# Designing a minibinder against an Inhella GGDEF domain-containing protein

The target was a GGDEF domain-containing protein from Inhella.

Target sequence: MSIWLDELERAAQVHAEQNLQDRRALRMAMHRALDEVQAGRDADCVLIMLDFLPRPQGADATARPPDPSEGQAMLREELLRQPYEAFELRRGQACVLVPGAPDAEALQRVVMRLNRRLQQLSQRRYKLLFGLSRASEARNGGAAWLALADLRLQVCMARAGLAPPLPTGPRPGAFERRRTGKR

Starting binder sequence: MFVRKSPFFPDKVQKLLFLFVQKILEELGDDDDDDDDDDENVKKNFELQMKLDPKQLNKIVKELFKEQKKQ

All structures and binding effects described here were predicted by computation, and none was measured in an experiment.

## Trial 1: Val42Gln and Asn58Asp

The binder substitutions Val42Gln and Asn58Asp ranked lower than the start, which remained the working design. In binder helix 2, Val42 had nestled against the target's Val111, Met112, Asn115 and Phe130. Glutamine added hydrogen bonds to Asn115 and the Leu128 backbone but lost Val111. In helix 3, Asp58 lacked the asparagine's hydrogen bond to the target's Glu137 backbone and its contact with Leu148. The binder also shifted, and either substitution could have been responsible.

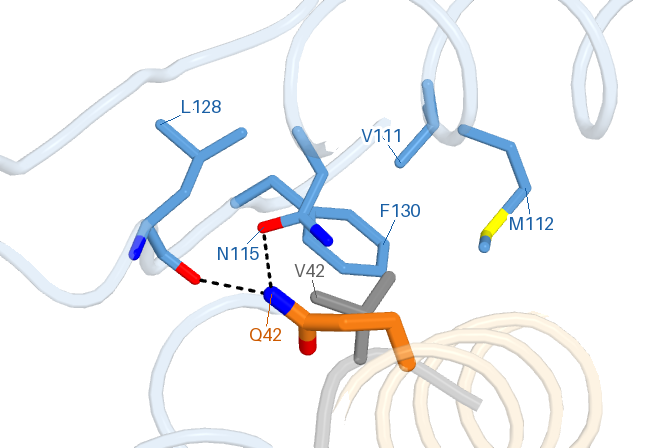
Val42Gln is shown with the old side chain in gray, the new one in orange, and target residues Val111, Met112, Asn115, Leu128 and Phe130 in blue. Only one of the repeated predictions is pictured each time, with dashes for its possible hydrogen bonds; only those that persist from model to model count as bonds in the text.

## Trial 2: Lys5Leu and Ile24Val

Together, Lys5Leu and Ile24Val were expected to reduce affinity. Lys5, in the binder's N-terminal loop, had only grazed the target, whereas leucine rested against its Asp150 and Gln154. In helix 1, shortening Ile24 to valine removed a hydrophobic contact with target Val155. That loss may have outweighed the gain, although the paired changes and a shifted pose left the cause uncertain.

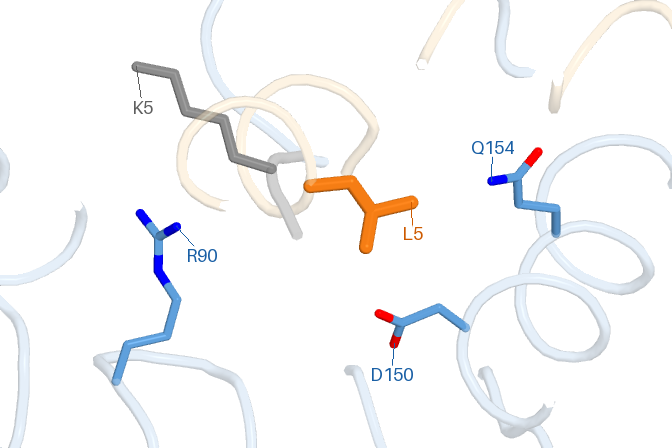
Lys5Leu is shown with target residues Arg90, Asp150 and Gln154.

## Trial 3: Arg4Tyr

Arg4Tyr ranked lower than the working design. The loop arginine had formed a salt bridge with target Asp51. Tyrosine kept the contact with target Met157, reached Leu153 and hydrogen-bonded to Asp150, but a neutral ring cannot supply an ion pair. The charge pairing was probably worth more than these replacements.

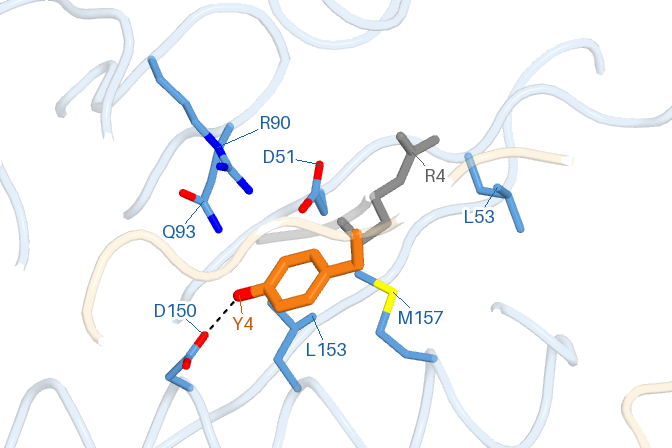
Arg4Tyr appears among target residues including Asp51, Asp150, Leu153 and Met157.

## Trial 4: Lys5Gly and Leu57Ile

Combining Lys5Gly with Leu57Ile lowered the predicted affinity. The backbone of Gly5 hydrogen-bonded to target Arg90, while isoleucine in helix 3 kept target Leu151 but exchanged Arg152 for Leu148. The binder moved, and its Ile24 and Leu25 both left target Val155. Either glycine's flexibility or isoleucine's branching near the backbone might have disturbed the fit.

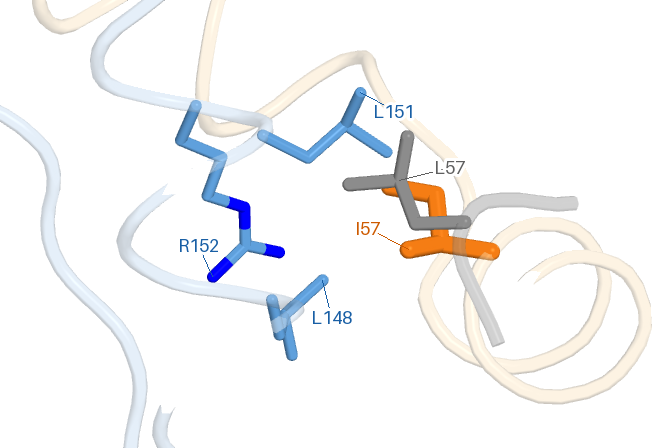
Leu57Ile is shown beside target residues Leu148, Leu151 and Arg152.

## Trial 5: Leu57Val

With Leu57Val alone, the design ranked lower. Valine lay against the target's Ala147, Leu148 and Leu151 but no longer reached Arg152. The binder again repositioned, drawing Ile24 and Leu25 away from target Val155. Both beta-branched replacements showed this pattern, suggesting that leucine's shape helped seat the binder.

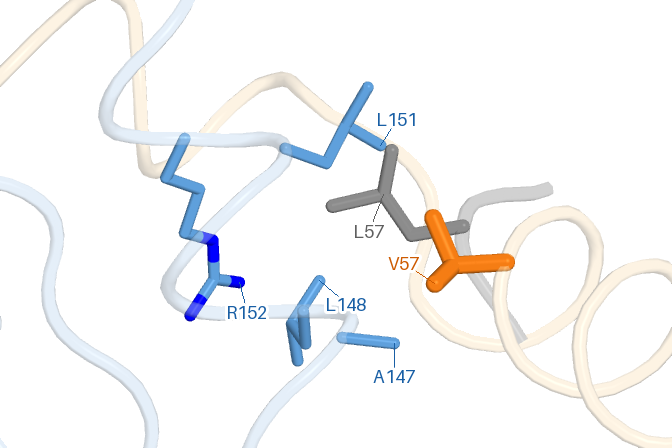
Leu57Val is shown with target residues Ala147, Leu148, Leu151 and Arg152.

## Trial 6: Met1Leu

Met1Leu left the ranking about the same and was not kept. Neither residue made a lasting target contact from the tip of the binder's loop, so exchanging these hydrophobic side chains presumably mattered little.

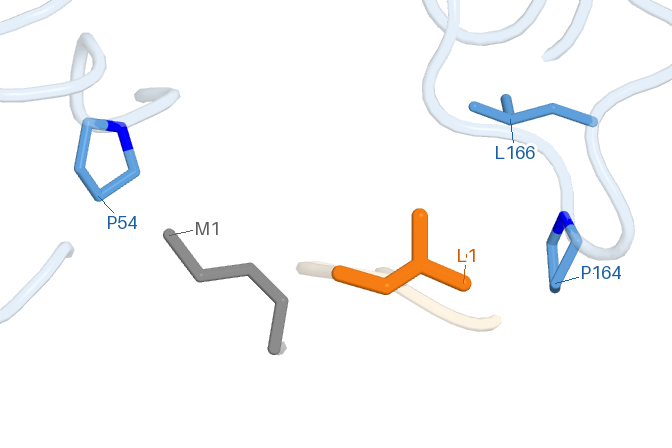
Met1Leu appears with target residues Pro54, Pro164 and Leu166.

## Trial 7: Val21Ser and Leu48Lys

Val21Ser with Leu48Lys was expected to leave affinity essentially unchanged, and the working design stayed as it was. Serine in helix 1 preserved valine's contacts with target Gln154 and Val155. In helix 2, where Leu48 had only brushed the target, lysine leaned against its Arg159, bringing positive charges together. Added contacts, including those of binder Leu17 with target Leu151 and Gln154, may have offset the repulsion.

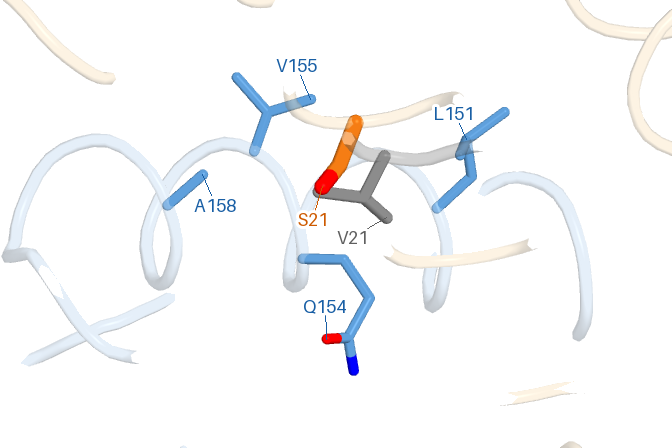
Val21Ser is shown with target residues Leu151, Gln154, Val155 and Ala158.

## Trial 8: Asp31Glu and Phe65Leu

The variant carrying Asp31Glu and Phe65Leu ranked about level with the working design and was set aside. Either acid at loop position 31 scarcely reached target Arg159. In helix 3, leucine gave up the phenylalanine ring's contacts with target Ala143 and Ala144. Binder Phe8 meanwhile picked up target Ala143 and Ala147, possibly compensating.

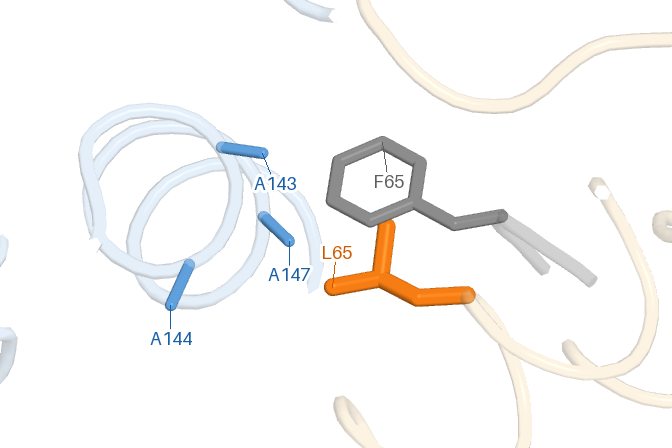
Phe65Leu appears with target residues Ala143, Ala144 and Ala147.

## Trial 9: Pro54Lys

Pro54Lys made no appreciable difference to predicted affinity and was not carried forward. Lysine in helix 3 lay against target Glu137 as proline had, and no salt bridge appeared despite the opposite charges. Elsewhere, binder Arg4 gained a hydrogen bond to the target backbone while binder Asn58 lost one.

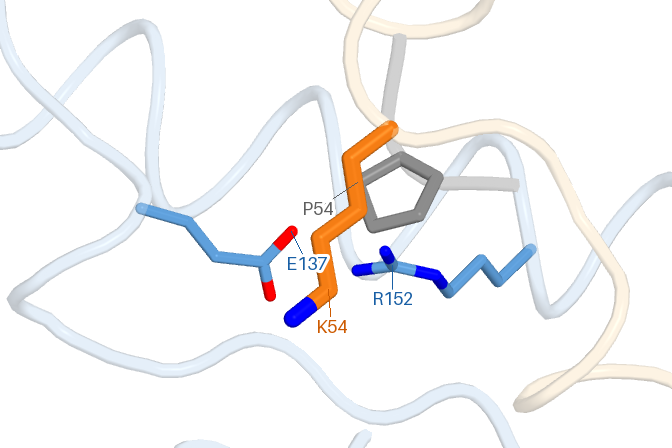
The binder's Pro54Lys is shown with target residues Glu137 and Arg152.

## Trial 10: Ser6Asp

Ser6Asp was expected to reduce affinity. The loop serine had hydrogen-bonded to target Asp150. Aspartate lost that bond and only skimmed target Arg90, while the binder shifted and its Ile24 and Leu25 lost target Val155. A likely reason was that a hydroxyl can donate a hydrogen bond to a carboxylate, whereas another carboxylate repels it.

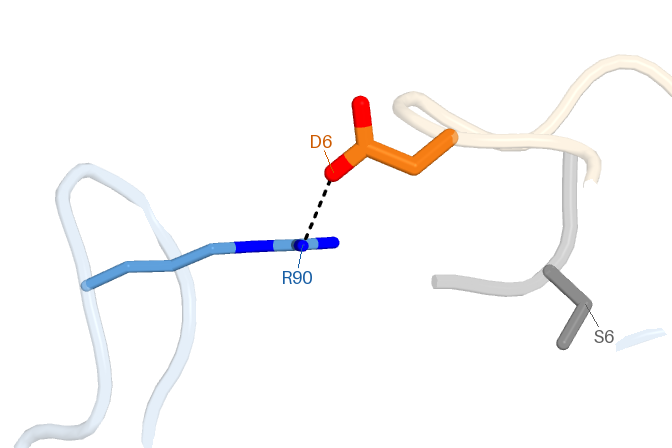
Ser6Asp is shown with target Arg90, with the old binder superimposed on the new pose.

## Trial 11: Phe18Arg and Lys43Arg

Phe18Arg and Lys43Arg together ranked higher, and both entered the working design. Their own contacts did not explain why: Arg18 in helix 1 lost phenylalanine's contact with target Pro164, and Arg43 in helix 2 only grazed Gln108 and Met112, where lysine had rested on Met112.

The benefit may have been indirect. In the binder's acidic loop, Asp34 gained a salt bridge with target Arg55, and the Asp35 backbone hydrogen-bonded to target Arg124. Around target Arg159, binder Leu48 gained contact and the like charge of Lys44 was no longer close, although Asn45 lost its hydrogen bond.

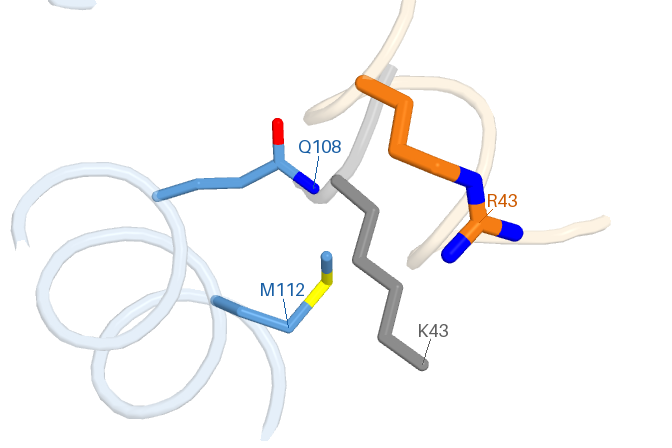
Lys43Arg is shown beside target residues Gln108 and Met112.

## Trial 12: Leu52Phe and Gln68Glu

Adding Leu52Phe and Gln68Glu made the design rank far lower, and neither was kept. At loop position 52, phenylalanine met the same target residues as leucine, Arg152 and Val155. Glu68 in helix 3 lost glutamine's contact with target Ile3. The pose changed, separating binder Asp34 from target Arg55 and binder Gln49 from target Leu132. The bulkier ring may have displaced the binder, but the new negative charge could also have contributed.

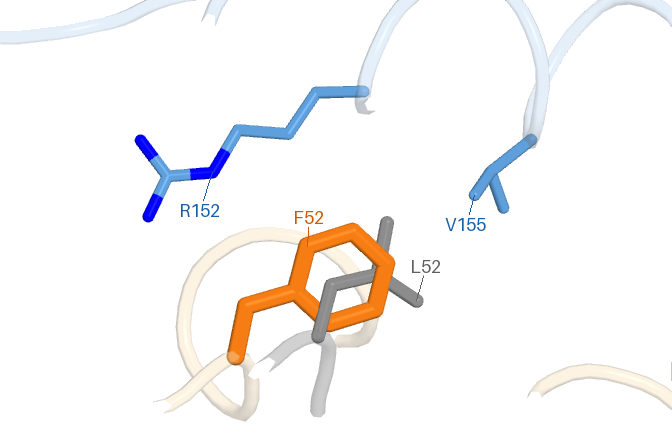
Leu52Phe appears with target residues Arg152 and Val155.

## Trial 13: Phe9Tyr

Phe9Tyr was expected to enhance affinity and joined the working design. The loop phenylalanine had lain against target Trp4 and Ala147, whereas tyrosine made only glancing contact with Ala147 and Asp150. A hydroxyl might suit this partly polar spot, but no new hydrogen bond appeared, and the contacts left the gain unexplained.

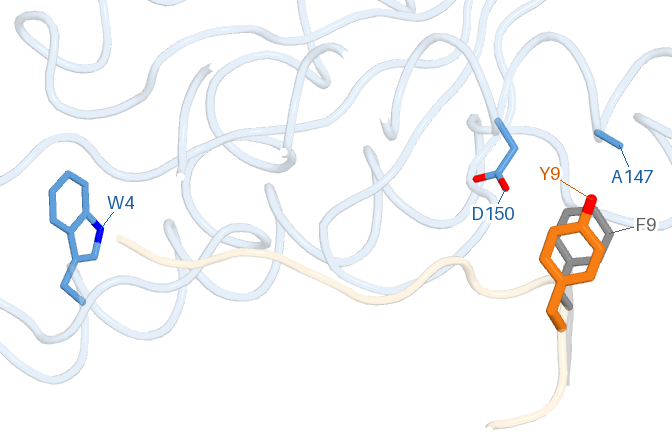
Phe9Tyr is shown with target residues Trp4, Ala147 and Asp150.

## Trial 14: Asp33Thr

Asp33Thr ranked about the same and was not adopted. Both side chains sat at the fringe of target Lys127, suggesting that this particular charge in the binder's acidic loop contributed little.

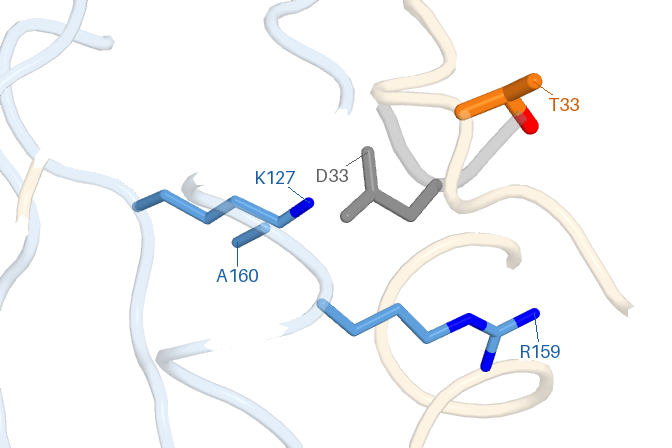
Asp33Thr appears with target residues Lys127, Arg159 and Ala160.

## Trial 15: Arg43Lys

Restoring lysine through Arg43Lys left predicted affinity about where it was, so the working design retained arginine. In this comparison, both long, basic side chains rested on target Met112. Their equivalence pointed to Phe18Arg as the likelier source of the gain in trial 11, though the reversal was tested with Tyr9 present.

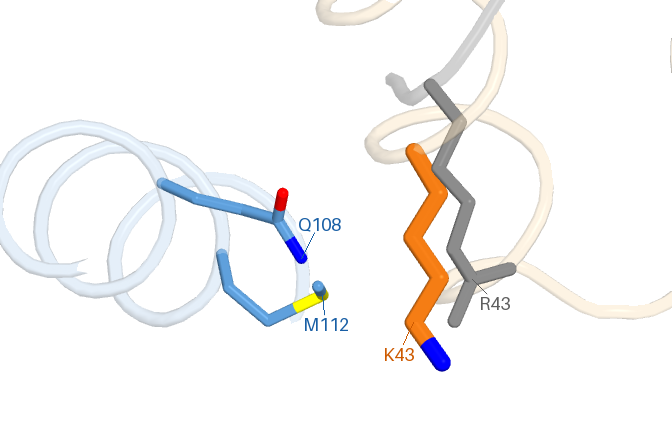
Arg43Lys is shown with target residues Gln108 and Met112.

## The final design

The best design carried Phe9Tyr, Phe18Arg and Lys43Arg. It ranked higher than the start, and its interface was predicted with confidence.

Final binder sequence: MFVRKSPFYPDKVQKLLRLFVQKILEELGDDDDDDDDDDENVRKNFELQMKLDPKQLNKIVKELFKEQKKQ

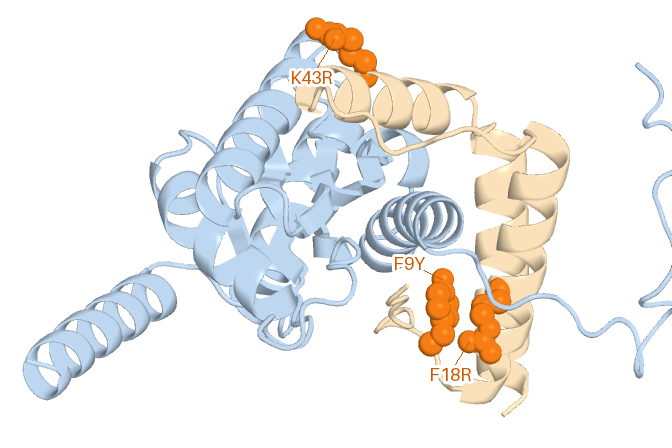
The whole final complex is shown with the target in pale blue, the binder in pale orange, and the side chains from Phe9Tyr, Phe18Arg and Lys43Arg as orange spheres.

## What this target wants from a binder

The predictions favored a hydrophobic core of contacts. Binder Val42 and Phe46 covered the target patch around Leu107, Val111 and Phe130, while binder Gln49 hydrogen-bonded to the backbone of target Phe130 and Leu132. Binder Ile24, Leu25, Leu52, Leu57, Ile60 and Val61 lined the target helix from Ala147 to Arg159. Several of these, including Phe46 and Gln49, were never varied, so their importance was inferred from structure alone.

Around that core, the favored designs had matched polar partners: binder Arg4 for target Asp51, the Ser6 hydroxyl for target Asp150, and acids at binder positions 34, 38 and 39 for target Arg55, Arg124 and Arg116. The predictions also preferred tyrosine at binder position 9 and probably arginine at 18, while tolerating the changes tried at 1, 33, 43 and 54.

They argued against replacing the binder's Arg4 with a neutral ring, putting an acid at 6 or using a beta-branched residue at 57, and most strongly against combining Phe52 with Glu68. Variants that shifted the binder consistently ranked lower, even when they gained new contacts.